The target was the MIB/HERC2 domain of the chicken E3 ubiquitin-protein ligase MIB2. The site was a largely polar patch of β-strands and neighbouring loops, and the binder was an antibody Fv.

Target sequence: MDLDPYASMQVGMRVVRGVDWKWGSQDSGEGNVGTVVEIGRTGSPTTPDKTVVVQWDQGNRTNYRTGFQGAYDLLLYDNA

Starting Fv: VH: EVQLVQSGAEVKKPGSSVKVSCKASGGSFDYYLVSWVRQAPGQGLEWMGVIAPELGATNYAQKFQGRVTITADESTSTAYMELSSLRSEDTAVYYCARSPLFGGSFAFPYWGQGTLVTVSS VL: NFMLTQPHSVSESPGKTVTISCTRSSGSIRKFFVQWYQQRPGSAPTTVIYEDNKRASGVPDRFSGSIDSSSNSASLTISGLKTEDEADYYCQSLDLKTDHFVFGGGTKLTVL

Computed backbone of the complex, before any changes:
């Protein structure tokens, strides 16, 4: 069993900026929410394993780390 | 900042191969991309492929699949593009360009000076 | 992959304003950032706009970028045109699904 909650990332999950965030205002500011729209894949030069693509509600989409080299750009946004 | 210096101009015969180098100095990206982009005389920019050297991952434009090989040597901070089975239509200036891997813009803030490859019989 | 279509050429007088369009053929222009490059004859391209509307270091305020979702396009606007702005301009984006970079066909700007 993989104990990393990001090991089961799925398209449709809601996220906010996380502890290792260093991407400025790509999310349009702290507390803004985005949606995971793609899961990282082995062999991708742009979106490798332990990364995801997020579409921000108030922004564009791009890649973020969900454990890549121990970095976490995102937190799961789920009040439930 | 990061400077990219490419190998010198080459003249090649049809059917041969060319390997262009792109050496980086300065800068400190932990993870980065190197793209190769060519420009035939009087024409626009044409993307050929990309490598993420730390990941060993590549991707090529469909047009060049099977003829292009992009590699990198991290110990010398040098990327290479090899194009085989050259034709006269491959006469172009070949550029390398670098981008940080993460942070999501995938713009290319750093470009090499270009390498003219002339293919003539 | 999608295509990015630019006008082949535009021209305008010094001091005036020009806008260069970049229209995406399929999928939303907002699916990924649009970058803009300037290329003078005999030189490598240089970045002028990244992340849709951010100016690269050293680029004057008279260069701006924008996105129009209704026309599915990006635009580079250059106000207060100077003769030194005469160059080719390319837009660029990325198809994250295929890891393919896409350049527009380029626009030759003439300043008359």
């Amino acid at each position: 069993m993989d104990l990393d909650p990001y090991a089961s990332m799925q398209v449709g999950m809601r996220v906010v900026r996380g502890v290792d965030w260093k991407w400025g205002s790509q999310d349009s500011g702290e507390g803004n929410v985005g949606t995971v729209v793609e899961i990282g894949r082995t062999g991708s030069p742009t979106t490798p394993d332990k990364t995801v693509v997020v579409q921000w509600d108030q922004g564009n989409r791009t890649n973020y780390r969900t454990g890549f080299q121990g970095a976490y750009d995102l937190l799961l946004y789920d009040n439930a | 900042e990061v400077q990219l210096v490419q190998s010198g101009a080459e003249v090649k015969k049809p059917g041969s191969s060319v390997k262009v180098s792109c050496k980086a100095s300065g800068g400190s990206f932990d993870y980065y991309l190197v793209s190769w982009v060519r420009q035939a005389p009087g024409q626009g920019l044409e993307w050929m492929g990309v490598i993420a050297p730390e990941l060993g991952a590549t991707n090529y434009a469909q047009k060049f699949q099977g003829r292009v090989t992009i590699t990198a040597d991290e110990s010398t901070s040098t990327a290479y593009m090899e194009l085989s089975s050259l034709r006269s239509e491959d006469t172009a200036v070949y550029y390398c360009a670098r981008s940080p891997l993460f942070g999501g813009s995938f713009a290319f803030p750093y470009w090499g000076q270009g390498t003219l490859v002339t293919v003539s019989s | 992959n999608f295509m990015l279509t630019q006008p082949h050429s535009v021209s305008e007088s010094p001091g005036k304003t020009v806008t260069i369009s970049c229209t995406r053929s399929s999928g939303s222009i907002r699916k990924f950032f649009v970058q803009w490059y300037q290329q003078r004859p005999g030189s490598a391209p240089t970045t002028v706009i990244y992340e849709d509307n951010k100016r690269a270091s050293g680029v004057p305020d008279r260069f701006s970028g924008s996105i129009d979702s209704s026309s599915n396009s990006a635009s580079l606007t250059i106000s207060g045109l100077k003769t030194e702005d005469e160059a080719d301009y390319y837009c660029q984006s990325l198809d994250l699904k295929t890891d393919h970079f896409v350049f527009g066909g380029g626009t030759k700007l003439t300043v008359l």

Every structure and binding effect described here was computed rather than measured. Numbering is sequential along each chain; binder residues carry HC or LC, for heavy or light chain, and unprefixed residues belong to the target.

At the start, the HC surrounded Pro45 and laid aromatic rings against Trp23, Thr46 and Phe68, while the LC faced Glu38, Arg41 and the strand around Arg61. Each mutant was built on, and compared with, the best design so far, called the reference.

The first mutant was LC Lys31→Asp + LC Lys97→Val. The former lysine lay against the like-charged Arg61; the latter rested on Glu38 and hydrogen-bonded to Arg41 through its backbone. The predicted effect was probably negative, and the start remained the reference. LC Asp31 formed a salt bridge with Arg61, but the Glu38 contact and backbone bonds elsewhere were lost, perhaps outweighing it.

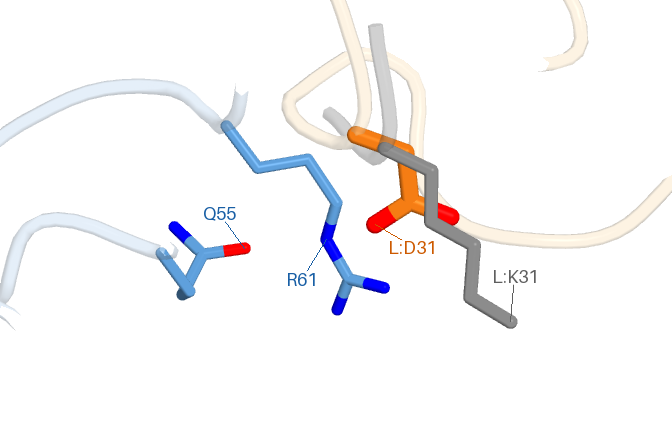
LC Lys31→Asp near Gln55 and Arg61, with the old side chain gray, the new one orange and target residues blue. Only one of the repeated predictions is pictured each time, with dashes for its possible hydrogen bonds; some don't hold up in repeat predictions, and the text doesn't count them.

HC Val50→Met + LC Asp52→Tyr replaced a valine touching Pro45 and an aspartate hydrogen-bonded to Asn60. Predicted binding was about the same, and neither was kept. Methionine still met Pro45, whereas tyrosine only grazed Asn60. New LC hydrogen bonds to the target backbone may have compensated.

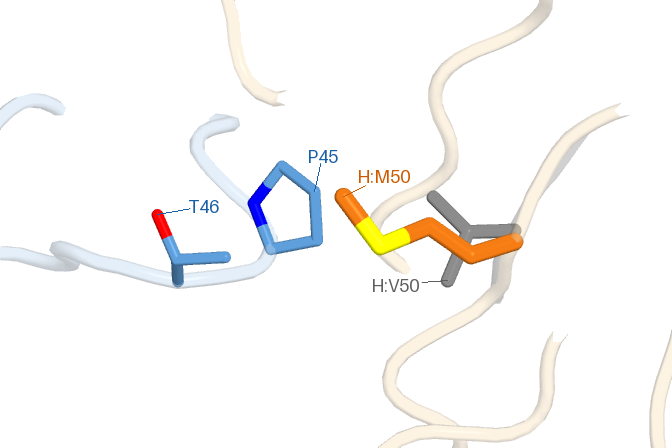
HC Val50→Met beside Pro45 and Thr46.

LC Leu96→Thr changed a residue that leaned on Val53 and bonded to Arg41 through its backbone. By the model, this mutant was less likely to bind, and it was dropped. Threonine kept both contacts and added a hydrogen bond to Glu38. The cost may have arisen elsewhere, as LC Phe33 left Thr62 and LC Glu51 lost its bond to Gln26.

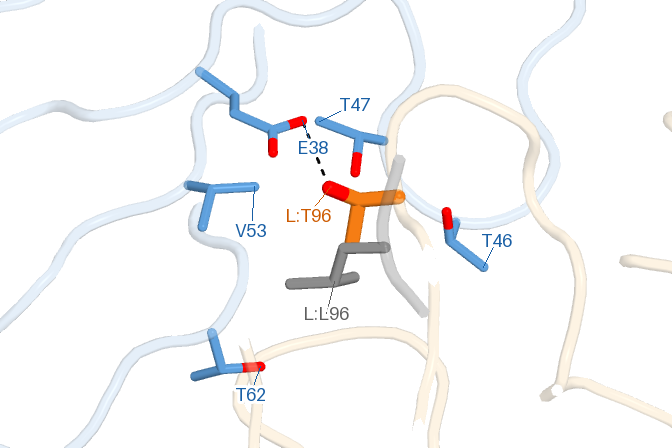
LC Leu96→Thr among Glu38, Thr46, Thr47, Val53 and Thr62.

LC Asp99→Glu lengthened an acid that paired with Arg41, hydrogen-bonded to Ser44 and Thr46, and lay against Pro45 and Thr46. The predicted effect was neutral, so the reference stood. Glutamate reproduced the salt bridge and hydrogen bonds, suggesting that either length fitted, although neighbouring backbone bonds to Arg41 disappeared.

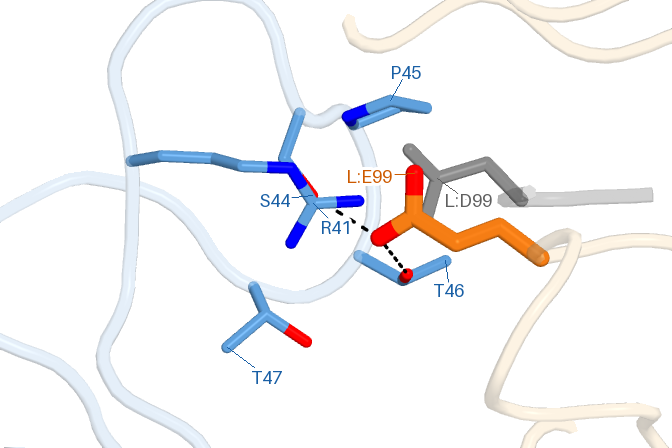
LC Asp99→Glu with Arg41 and the Ser44–Thr47 stretch.

LC Lys97→Ser shortened the side chain resting on Glu38. It left predicted binding essentially unchanged and was not retained. The backbone bond to Arg41 survived while the Glu38 contact went, so the long side chain probably contributed little.

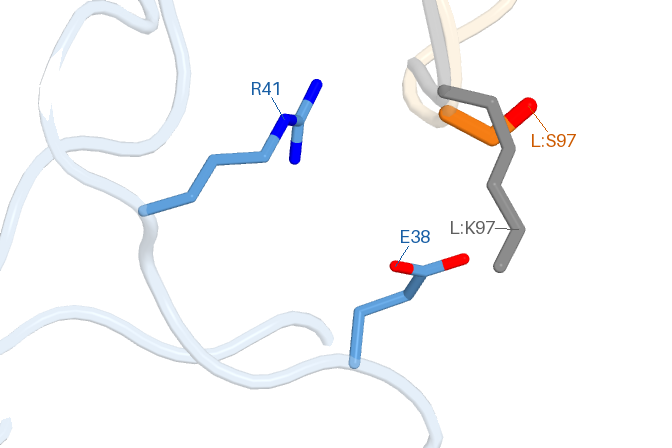
LC Lys97→Ser near Glu38 and Arg41.

Next came LC Phe32→Asp + LC Leu94→Phe + LC Asp99→Glu. The phenylalanine had contacted Thr62, the leucine had scarcely reached Thr46, and the aspartate had held Arg41 and its loop. The combination was predicted to stabilize the complex and became the reference. LC Asp32 made a salt bridge with Arg61, LC Phe94 settled against Thr46, and LC Glu99 kept the polar contacts despite approaching the like-charged Glu38. Since the glutamate alone had been neutral, the new charge pair and fuller packing were plausible causes, though neither was isolated.

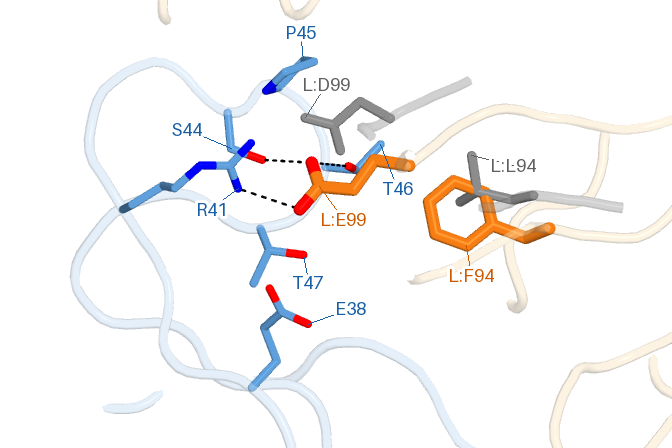
LC Asp99→Glu and LC Leu94→Phe with Glu38, Arg41 and Ser44–Thr47.

HC Gly103→Leu + HC Phe106→Tyr + LC Asp32→Tyr altered a glycine whose backbone bonded to Gln26 and Asn63, a ring spanning Thr46, Thr62 and Asn63, and the acid paired with Arg61. The model saw no appreciable change, and the reference stayed. Of those partners, HC Leu103 kept only Gln26 and HC Tyr106 only Thr62. LC Tyr32 lay against Arg61, possibly replacing charge pairing with aromatic packing, but the contacts did not fully explain the tolerance.

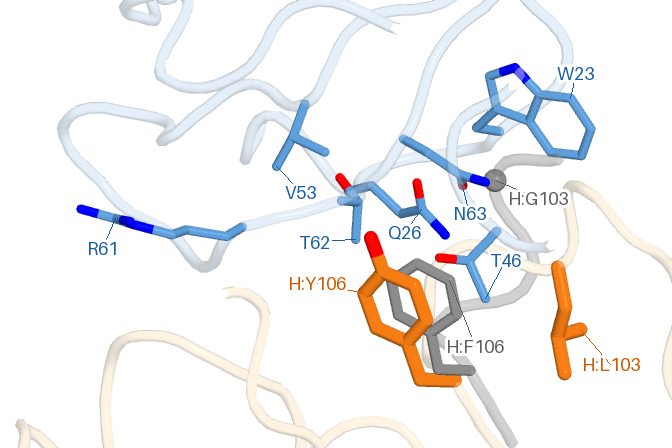
HC Phe106→Tyr and HC Gly103→Leu amid Gln26, Thr46, Thr62 and Asn63.

LC Leu96→Thr was then tried on this reference, where the leucine touched Val53 and Arg61. The predicted effect was positive, and the substitution was carried forward. Threonine preserved that packing and hydrogen-bonded to both Glu38 and Arg61, while LC Asp95 gained a salt bridge to Arg61. The same substitution had been unfavourable in the starting design, so its value apparently depended on the surrounding LC residues, which may now have brought Arg61 within reach of the hydroxyl.

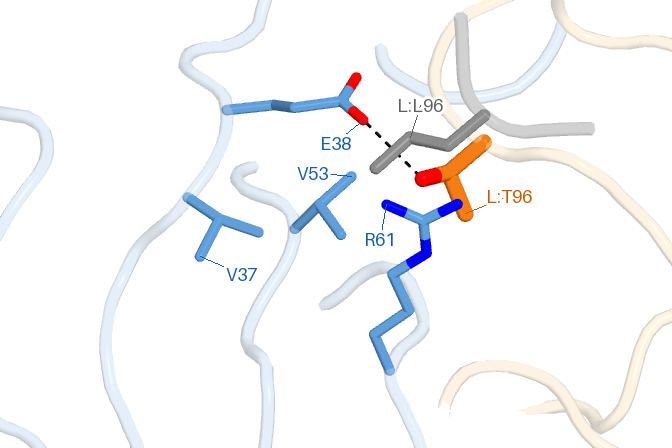
LC Leu96→Thr with Val37, Glu38, Val53 and Arg61.

LC Lys31→Thr + LC Lys97→Ser replaced lysines whose backbones bonded to Arg61 and Glu38, respectively; the first also put its charge near Arg61. This mutant was slightly more likely to bind, by the model, and became the reference. Both backbone bonds persisted, and LC Thr31 nestled against Arg61. Relief of charge repulsion was a reasonable explanation, although the two substitutions were not separated here.

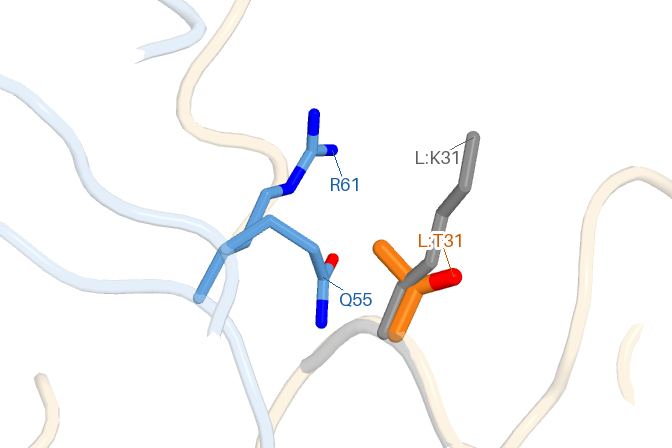
LC Lys31→Thr beside Gln55 and Arg61.

In HC Phe106→Asn + LC Glu99→Gln, the old ring had covered Thr46, Thr62 and Asn63, and the acid had engaged Arg41 and Ser44–Thr46. The pair was predicted to destabilize the complex greatly and was discarded. Asparagine only brushed Arg61 and Thr62. Glutamine hydrogen-bonded to Glu38, Ser44, Thr46 and Thr47 but made no salt bridge. Lost aromatic packing, lost charge pairing or both could have been responsible.

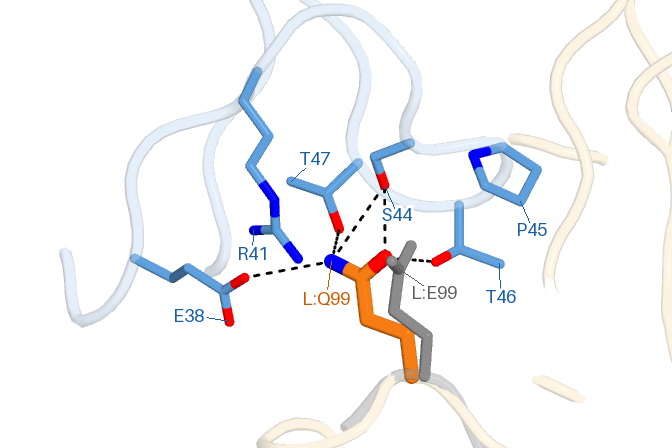
LC Glu99→Gln with Glu38, Arg41 and Ser44–Thr47.

LC Arg30→Leu changed a residue that bonded to Asn60 through its backbone. Predicted binding hardly moved, and arginine stayed. Leucine made the same bond, as one would expect of a contact that needed no particular side chain.

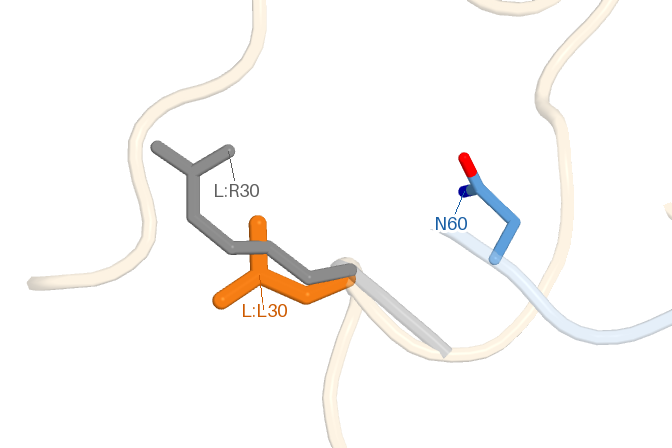
LC Arg30→Leu next to Asn60.

LC Thr31→Trp + LC Phe33→Lys + LC Ser97→Trp replaced the threonine on Arg61, a ring touching Gln26, Asn60 and Thr62, and the serine backbone-bonded to Glu38. The net predicted effect was negligible, leaving the reference in place. Each tryptophan kept its backbone bond and lay against its partner, while lysine contacted only Asn60, with a hydrogen bond. LC positions 31 and 97 seemed to have room for bulk, which may have offset the lost ring contacts.

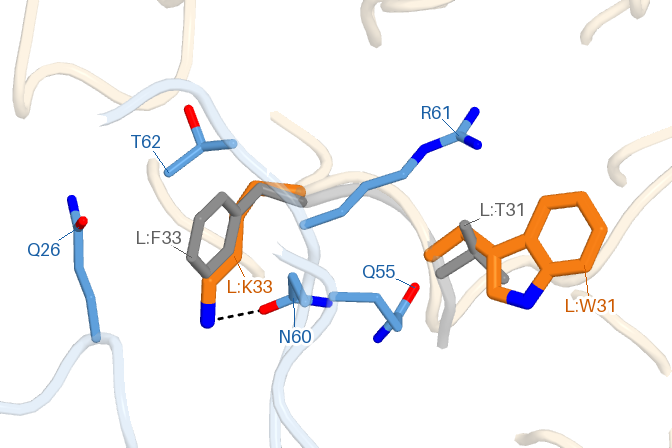
LC Thr31→Trp and LC Phe33→Lys with Gln26, Gln55 and Asn60–Thr62.

HC Tyr31→Met + LC Thr31→Tyr + LC Asp32→Thr involved a tyrosine that touched Phe68 and hydrogen-bonded to Gln69, plus the threonine and acid on Arg61. The model made this mutant less likely to bind, and it was set aside. Packing persisted at each position, and LC Tyr31 also reached Gln55, but the Gln69 hydrogen bond and the LC Asp32 salt bridge were gone. Those polar losses may have mattered, though an earlier mutant had given up that bridge without net cost.

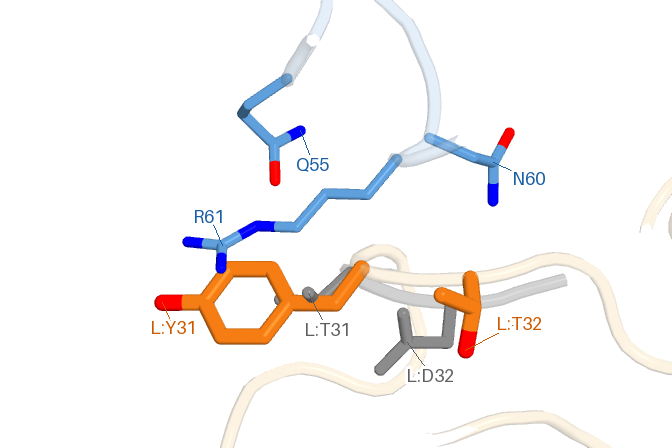
LC Thr31→Tyr and LC Asp32→Thr near Gln55, Asn60 and Arg61.

LC Asp95→Trp + LC Ser97→Arg exchanged another acid paired with Arg61 and the serine bonded to Glu38. The predicted effect was negative, so the reference held. Tryptophan found no stable partner, and arginine kept the backbone bond but brought positive charge near Arg61, which also lost its hydrogen bond to LC Thr96. Together they probably made the surroundings less hospitable to Arg61.

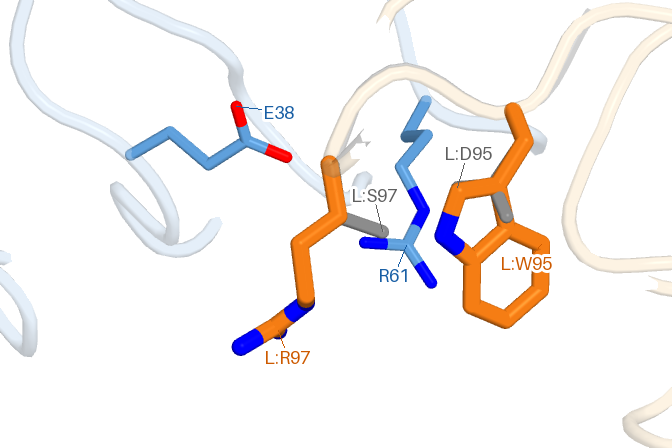
LC Ser97→Arg and LC Asp95→Trp with Glu38 and Arg61.

LC Glu99→Val removed the acid that paired with Arg41, hydrogen-bonded to Ser44 and Thr46, and touched Pro45. Predicted stability was about the same, and glutamate was retained. Valine simply sat against Pro45 and Thr46. Nonpolar contact may have been worth as much as polar bonds that must compete with water. This tolerance also pointed toward HC Phe106→Asn in the earlier large loss, although glutamine at LC 99 was never tested alone.

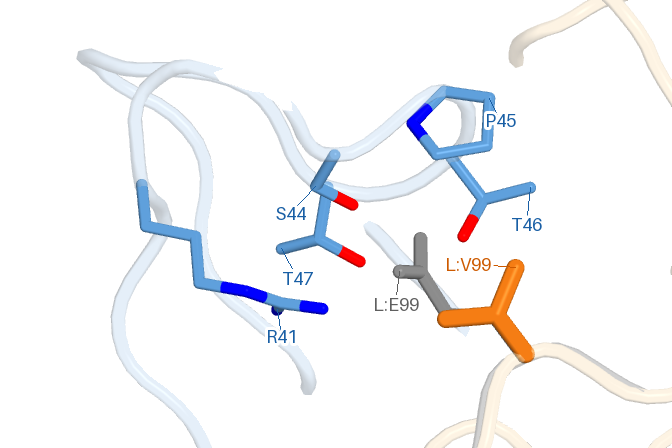
LC Glu99→Val beside Arg41 and Ser44–Thr47.

The best design overall carried LC Lys31→Thr + LC Phe32→Asp + LC Leu94→Phe + LC Leu96→Thr + LC Lys97→Ser + LC Asp99→Glu, with the HC unchanged. By the model it was far more likely to bind than the start, and its interface was predicted with confidence.

Final Fv: VH: EVQLVQSGAEVKKPGSSVKVSCKASGGSFDYYLVSWVRQAPGQGLEWMGVIAPELGATNYAQKFQGRVTITADESTSTAYMELSSLRSEDTAVYYCARSPLFGGSFAFPYWGQGTLVTVSS VL: NFMLTQPHSVSESPGKTVTISCTRSSGSIRTDFVQWYQQRPGSAPTTVIYEDNKRASGVPDRFSGSIDSSSNSASLTISGLKTEDEADYYCQSFDTSTEHFVFGGGTKLTVL

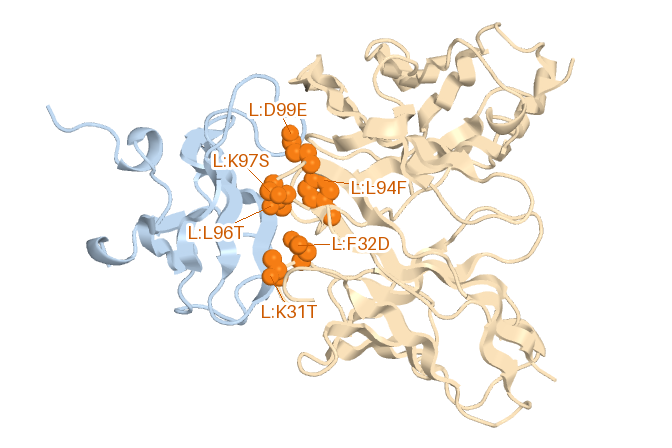
The final complex, with the target pale blue, the binder pale orange and side chains that differ from the start as orange spheres.

The predictions favoured a binder that surrounded Arg61 with acids at LC 32 and 95 and, in that setting, a small hydroxyl side chain at LC 96 linking Arg61 to Glu38. They also favoured designs with aromatic rings against Thr46, at LC 94 and HC 106. HC Tyr31 and HC Phe102 covered the Phe68 side and nonpolar HC residues enclosed Pro45, though most of those positions were never varied. LC 99 accepted either an acid or valine, and LC 30, 31 and 97, which bonded through their backbones, tolerated varied side chains, with uncharged ones mildly preferred at the latter two. The combinations to avoid were those that stripped acids from around Arg61 while adding positive charge or losing other polar bonds, and above all the one that gave up the HC 106 ring together with the LC 99 charge.